# Shaping a minibinder against a mycobacterial epoxide hydrolase domain

The target was a limonene-1,2-epoxide hydrolase domain-containing protein from Mycobacteriaceae, possibly just one domain of it. Its binding site spanned a sheet and neighboring helices, a largely hydrophobic surface interrupted by charged side chains.

Target sequence: MKPIEGIDGIRAIFRAFLDAFSYAKLDVVTLAAEPGLVLAERIDYFTMNDGRKVELPVTGVFVVKNGEITRFTDYFDLADFERQSGFKL

Starting 89-residue minibinder: MKEPFDLKEVLKNLKSGSSPASLLLITFLFSAITLYLAENGEIKPGQSYVINIEKLKEGAEDLIEKFDKSEDGKISLDDAKDFGKKIIE

Backbone model:
Amino acid sequence: MKPIEGIDGIRAIFRAFLDAFSYAKLDVVTLAAEPGLVLAERIDYFTMNDGRKVELPVTGVFVVKNGEITRFTDYFDLADFERQSGFKL
Amino acid sequence: MKEPFDLKEVLKNLKSGSSPASLLLITFLFSAITLYLAENGEIKPGQSYVINIEKLKEGAEDLIEKFDKSEDGKISLDDAKDFGKKIIE
Repeated sequence: MKPIEGIDGIRAIFRAFLDAFSYAKLDVVTLAAEPGLVLAERIDYFTMNDGRKVELPVTGVFVVKNGEITRFTDYFDLADFERQSGFKL
Repeated sequence: MKEPFDLKEVLKNLKSGSSPASLLLITFLFSAITLYLAENGEIKPGQSYVINIEKLKEGAEDLIEKFDKSEDGKISLDDAKDFGKKIIE
């Protein structure tokens, strides 16, 4: 198998994954924000092309210093996503 | 949710598709949207945003290109906000 070559390989994977949804929605649950710091709890909803509906709770921590994102961390349950979506990642 | 995920590390080590990296890329996009909404003061708990899949795909291409031009894999706050603005507006 040929390895992924640079950014074009990443684009192909990205497009394939984005083509797996027929619907997407973002629900904000909890938000705390101040200059340079955002803490957010959300639920991402997807309807897969085979009709499966997925709810993915995500908690994010974002820190910004001098216009740069110095922390961009998401927490979520991968096994739960796999169970709901039928995808094996 | 056991461990934080860092998109920069994922993109640098990505080899083939159908990996957890694909889900990380999607949650990253939704986190960028969330950051945009929080920074603009338009987000509040209990709000839902239906995501236009075509805009999501277009915005993802823009972010991937900016990542490609960034040798250290960093994406600025402005880059994330530009992406989120495209998706929401």

The binder's second helix lay across the site, meeting target Phe17, Arg42, Asp74 and Phe76. Its two strands ran beside target Tyr75 and Leu26, and its third helix followed the target helix bearing Ile7 and Leu18.

All structures and binding effects described here were computed, and none was tested by experiment. Each design was built on the best one so far, called the reference, and replacements always name binder positions.

## The strands and the central helix

Judged against the reference, the M1L design's predicted hold on the target was neither firmer nor looser. Binder Met1 had only grazed target Phe76 and Asp77, and leucine found no lasting partner, so little seemed to be at stake. The starting design remained the reference.

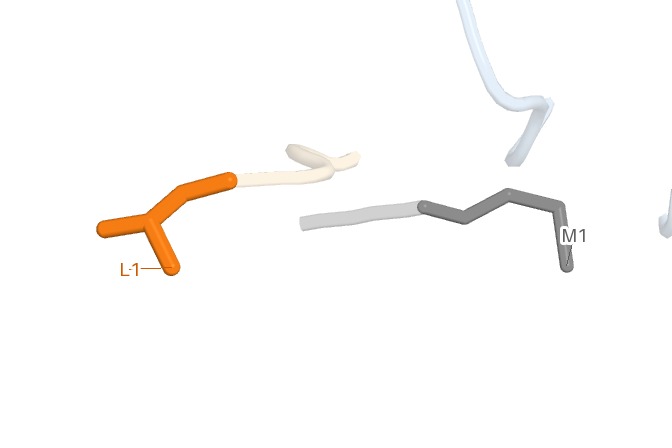
M1L, with the old binder laid onto the new pose, the old side chain gray and the new orange; target residues, blue in close-ups, are too distant to appear. These views use one predicted model apiece and draw its polar contacts as dashes; the description keeps to bonds found in a majority of the models.

For Y49I, the prediction was improved binding, and this design became the reference. In the second strand, both residues hydrogen-bonded backbone to backbone with target Leu26 and rested against it. Those unchanged contacts did not explain the gain, although isoleucine, being beta-branched, may have suited the paired strand well.

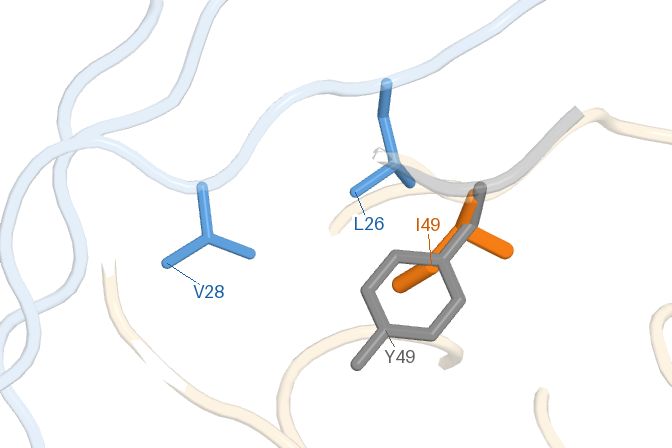
Y49I beside target Leu26 and Val28.

With F5V, T27V, I53F and E65D present, the binder's hold was expected to stay about the same. Binder Val5 gained a backbone hydrogen bond to target Asp74, and Val27 in the central helix added contacts with target Val58 and Asp74. Binder Phe53 reached beyond target Tyr23 to Phe21 and Ala24, while binder Asp65 preserved the salt bridge to target Arg11. The added contacts brought no net benefit, and the set was dropped.

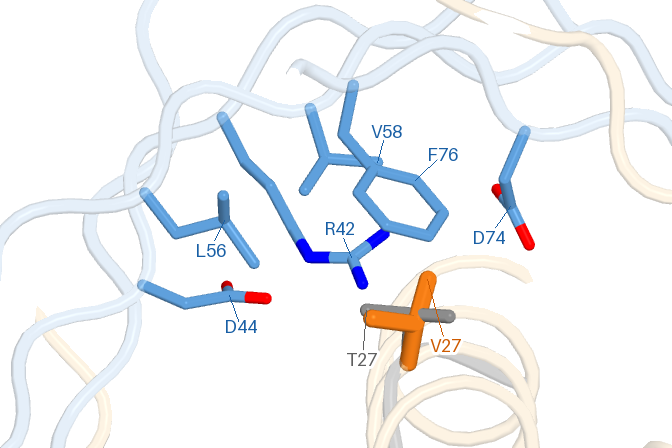
T27V among target Arg42, Val58, Asp74 and Phe76.

Set beside the reference, the V50K design had much the same modeled grip. This second-strand position kept its contact with target Tyr23 but lost the one with Lys25, suggesting that valine's packing there was dispensable. The reference stood.

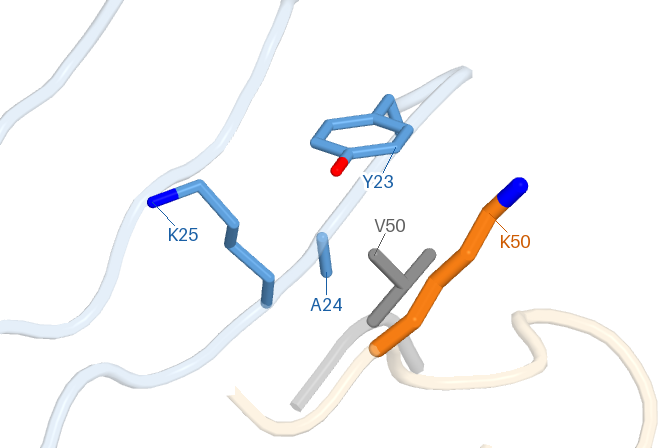
V50K near target Tyr23, Ala24 and Lys25.

For S31F, computed binding was greatly weakened, and serine stayed. From the central helix, binder Ser31 had hydrogen-bonded to target Arg42 and Asp74 while fitting against Phe62 and Phe72. Phenylalanine lost both bonds and met target Phe62 and Ile69, and the binder shifted position. Despite its aromatic surroundings, this spot apparently called for a small hydroxyl-bearing residue to serve the two charged groups.

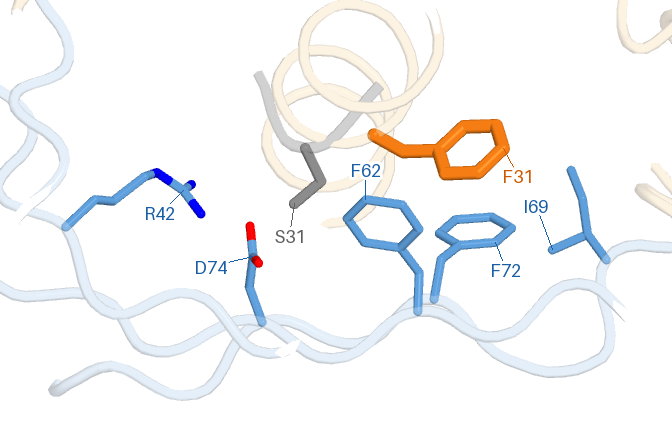
S31F with target Arg42, Phe62, Ile69, Phe72 and Asp74.

Once K2I, S48T, V50K and I53M were present, the hold was predicted to tighten, and all four entered the reference. Binder Ile2 settled against target Tyr75 and Phe76, where lysine had only skimmed Tyr75. Binder Met53 extended its position's reach from target Tyr23 to Phe21 and Ala24. Binder Thr48 kept the hydrogen bond to target Asp27, and binder Lys50 made little contact. Better coverage of two aromatic patches was a plausible cause, but no single replacement could be credited.

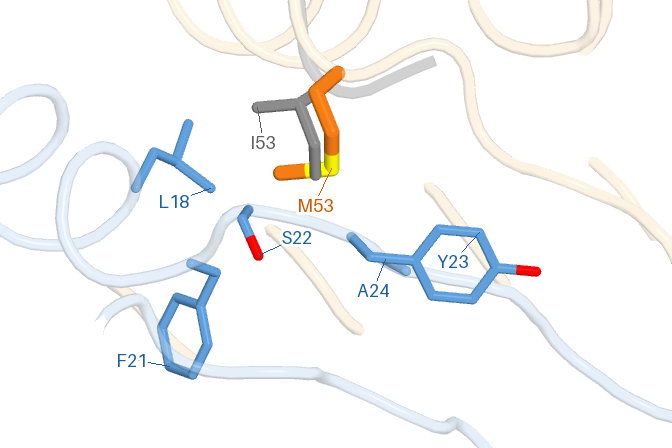
I53M beside target Leu18, Phe21, Tyr23 and Ala24.

## The flanking helices and the rim

Compared with the reference, the design carrying L7Y, S19V, E65W and L77I had a looser predicted hold and was discarded. Binder Tyr7 kept the contacts with target Phe72, binder Val19 added target Phe17, and binder Ile77 stayed against target Val64 and Gly67. Binder Trp65 gave up the salt bridge to target Arg11 and only brushed Ile7. That loss was conspicuous, but its effect could not be separated from the other changes.

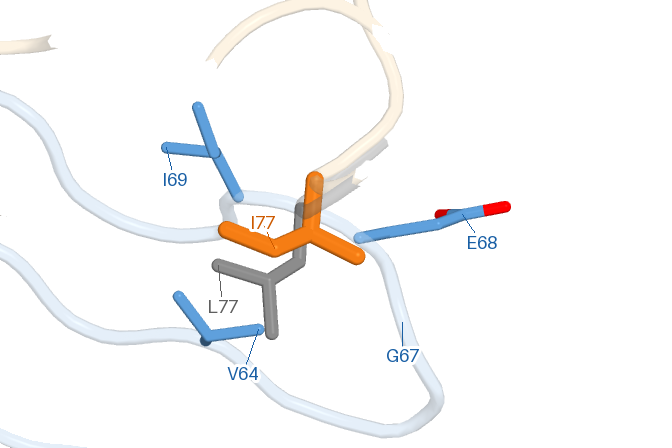
L77I near target Val64, Gly67, Glu68 and Ile69.

For P20K with D68L, computed binding was greatly improved, and both were carried forward. In the third helix, binder Asp68 had placed a charge against target Ile7, whereas leucine lay against both Ile7 and Ile10, a more natural match for nonpolar side chains. Binder Lys20 kept target Leu78 but lost Leu89, and removing proline may also have altered the start of the central helix. Either replacement, or both, could have produced the gain.

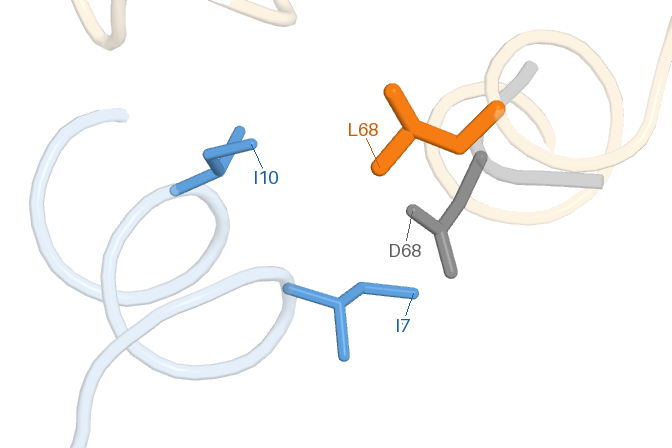
D68L beside target Ile7 and Ile10.

With K50D in place, the binder's hold was expected to loosen, so lysine was retained. Aspartate formed a hydrogen bond to target Tyr23, where lysine had made only glancing contact, but elsewhere binder Phe28 lost touch with target Phe62. Aspartate generally suits strands less well than valine or lysine, which may have outweighed the new bond.

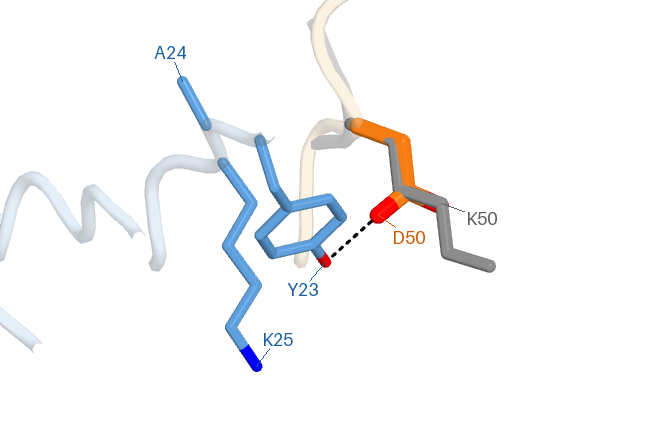
K50D near target Tyr23, Ala24 and Lys25.

Against the reference, the design with K57R and E65I was modeled as holding about equally well, and it was not adopted. Binder Arg57 reproduced lysine's contact with target Leu18 and its salt bridge to Asp19. Binder Ile65 lost target Ile7 and Arg11, but binder Glu61 picked up a salt bridge to Arg11, perhaps compensating from one helical turn away.

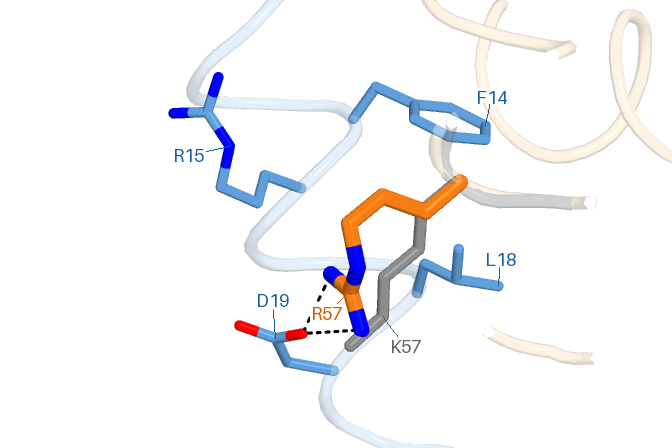
K57R with target Phe14, Arg15, Leu18 and Asp19.

## The central helix and its neighbors

For S22A, predicted binding was essentially unchanged, and the reference stood. Alanine touched target Phe14 and Phe17 just as serine had. Unlike binder Ser31, this serine had made no hydrogen bond to the target, which probably made its hydroxyl expendable.

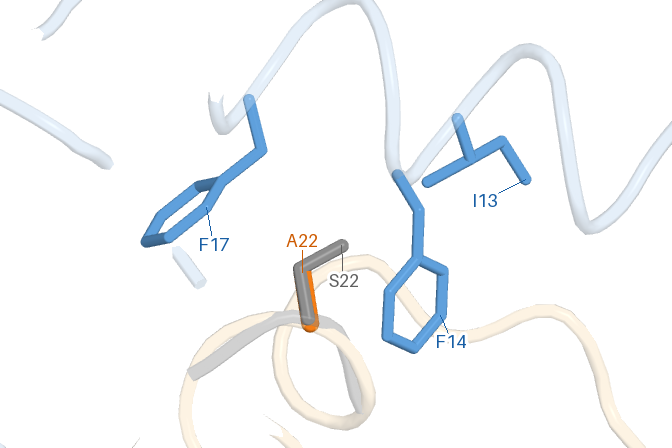
S22A beside target Ile13, Phe14 and Phe17.

When F30I was present, the modeled hold loosened, so phenylalanine stayed. Isoleucine still met target Leu26, Asp44 and Phe46, and it added Arg42. Farther along the helix, however, binder Leu23 and Leu24 both lost target Phe76. Exchanging a flat ring for a beta-branched side chain may have changed how the whole helix was seated.

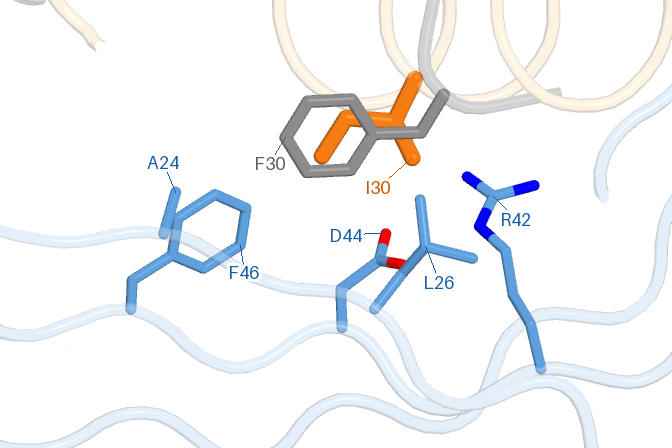
F30I among target Leu26, Arg42, Asp44 and Phe46.

Relative to the reference, the L7I design's computed grip was no tighter and no slacker. Both isomers leaned on target Phe72 from the binder's first helix, suggesting that this contact tolerated either shape. Leucine was kept.

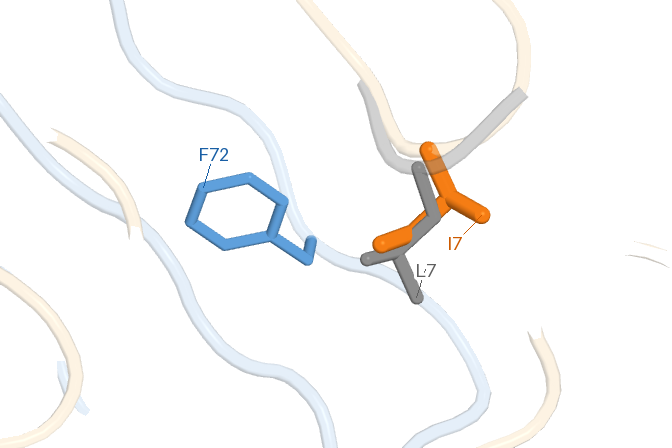
L7I beside target Phe72.

For G17A with F30I, the prediction was weakened binding, and neither was retained. Binder Ala17, in a loop, made a steady contact with target Ile13, which glycine had scarcely reached. Binder Ile30 behaved as before, and binder Leu23 and Leu24 again lost target Phe76. Since F30I had been unfavorable alone, it was the likely cause.

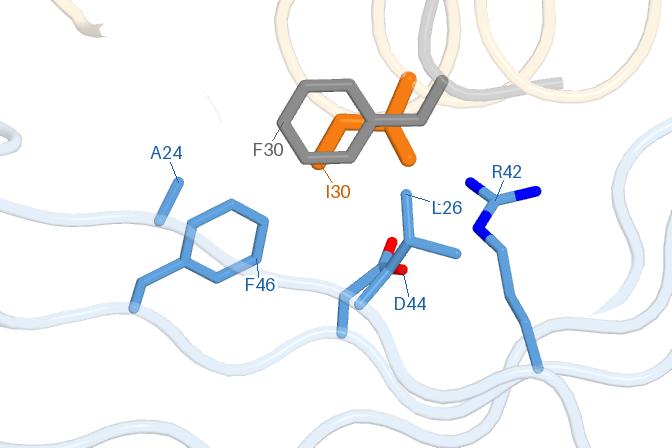
F30I, in the design also carrying G17A, with target Leu26, Arg42, Asp44 and Phe46.

Given M1H, D6T, L24I and L35F together, the hold was predicted to slacken, and the set was dropped. Binder His1 kept a backbone hydrogen bond to target Asp77, and binder Thr6 remained marginal. Binder Ile24 largely withdrew from target Phe76. Binder Phe35 added target Val64 to Val38 and Phe62, while neighboring binder Thr34 lost target Ala40. Disturbed helix packing was a possible explanation, though no replacement was isolated.

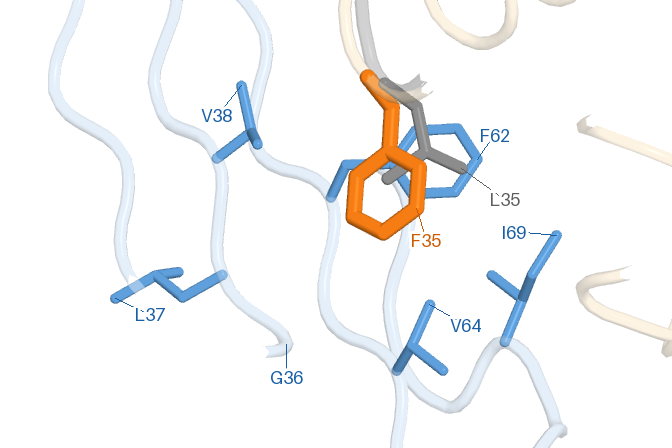
L35F near target Val38, Phe62, Val64 and Ile69.

Judged against the reference, the design with L14F and S19D had a looser computed hold and was set aside. Binder Phe14, like the leucine before it, hardly reached target Ile10. Binder Asp19 came against target Phe17 and Phe87, where serine had made only fleeting contacts nearby. Placing a carboxylate against nonpolar rings may have been costly, as may the lost hydrogen bond between binder Thr27 and target Asp74.

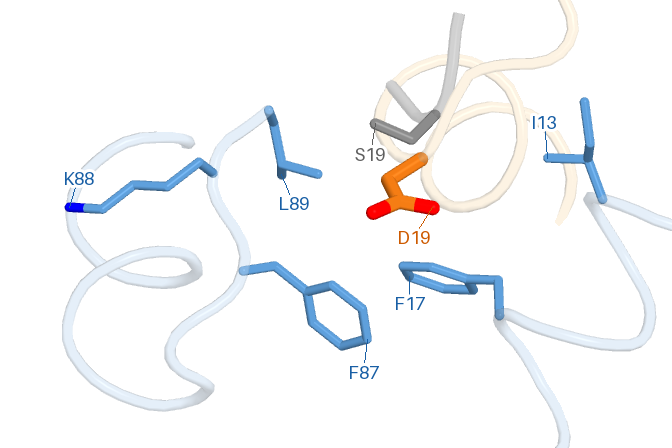
S19D with target Ile13, Phe17, Phe87 and Leu89.

For F30K with T48V, modeled binding was greatly weakened, and neither was kept. Binder Lys30 still met target Leu26, Asp44 and Phe46, but it brought a charge between hydrophobic groups without forming a salt bridge to Asp44. Binder Val48 lacked the hydroxyl that had bonded to target Asp27, and it also lost target Lys25. Both changes could have contributed.

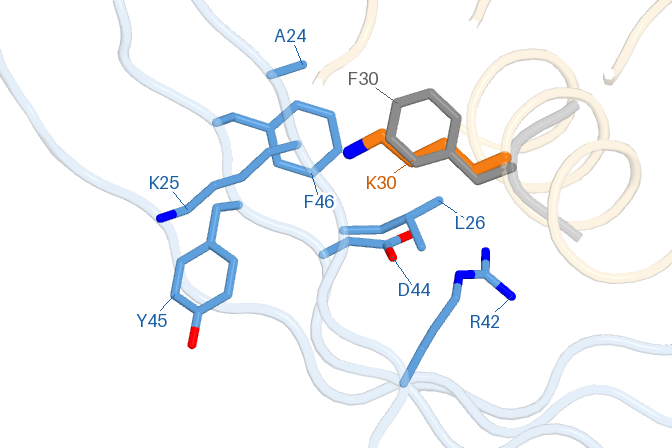
F30K among target Leu26, Arg42, Asp44 and Phe46.

## The interface as a whole

The best design overall was the one formed by adding P20K and D68L. It carried K2I, P20K, S48T, Y49I, V50K, I53M and D68L, and it was predicted to bind far better than the start, with a confidently modeled interface.

Final sequence: MIEPFDLKEVLKNLKSGSSKASLLLITFLFSAITLYLAENGEIKPGQTIKINMEKLKEGAEDLIEKFLKSEDGKISLDDAKDFGKKIIE

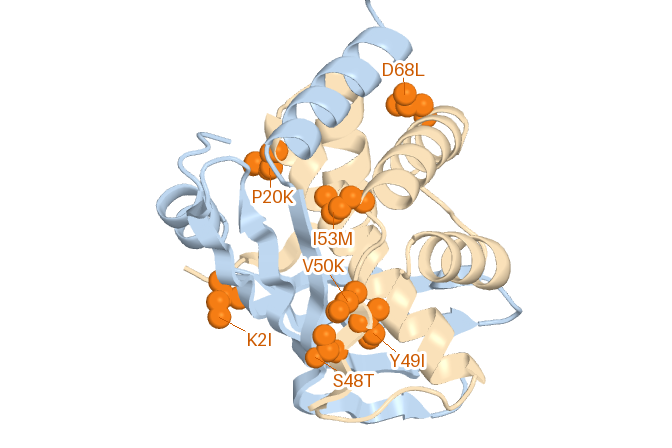
The final complex, with the target pale blue, the binder pale orange and side chains that differ from the start as orange spheres.

The predictions favored a hydrophobic central helix with a small polar center. Binder Leu23, Leu24 and Ile26 together covered target Phe14, Phe17 and Phe76, and binder Phe30 supplied an aromatic ring beside target Leu26 and Phe46. Binder Thr27 and Ser31 hydrogen-bonded to target Arg42 and Asp74.

On either side, the favored designs paired their strands with the target's, using isoleucine at binder position 49 and a hydroxyl at 48 facing target Asp27. They also placed nonpolar side chains at binder positions 2, 53 and 68, against target Tyr75, Tyr23 and Ile7 respectively, although those gains came only in combinations. The third helix offered a positive charge to target Asp19 and negative charges to Arg11 and Arg15.

The predictions disfavored a bulky ring at binder position 31, loss of the ring at 30 and aspartate at 50. Less certainly, they argued against aspartate at 19 and against losing the hydroxyl at 48. Extra contacts alone were a poor guide: the favored designs matched nonpolar patches at the edges while preserving the central packing and hydrogen bonds.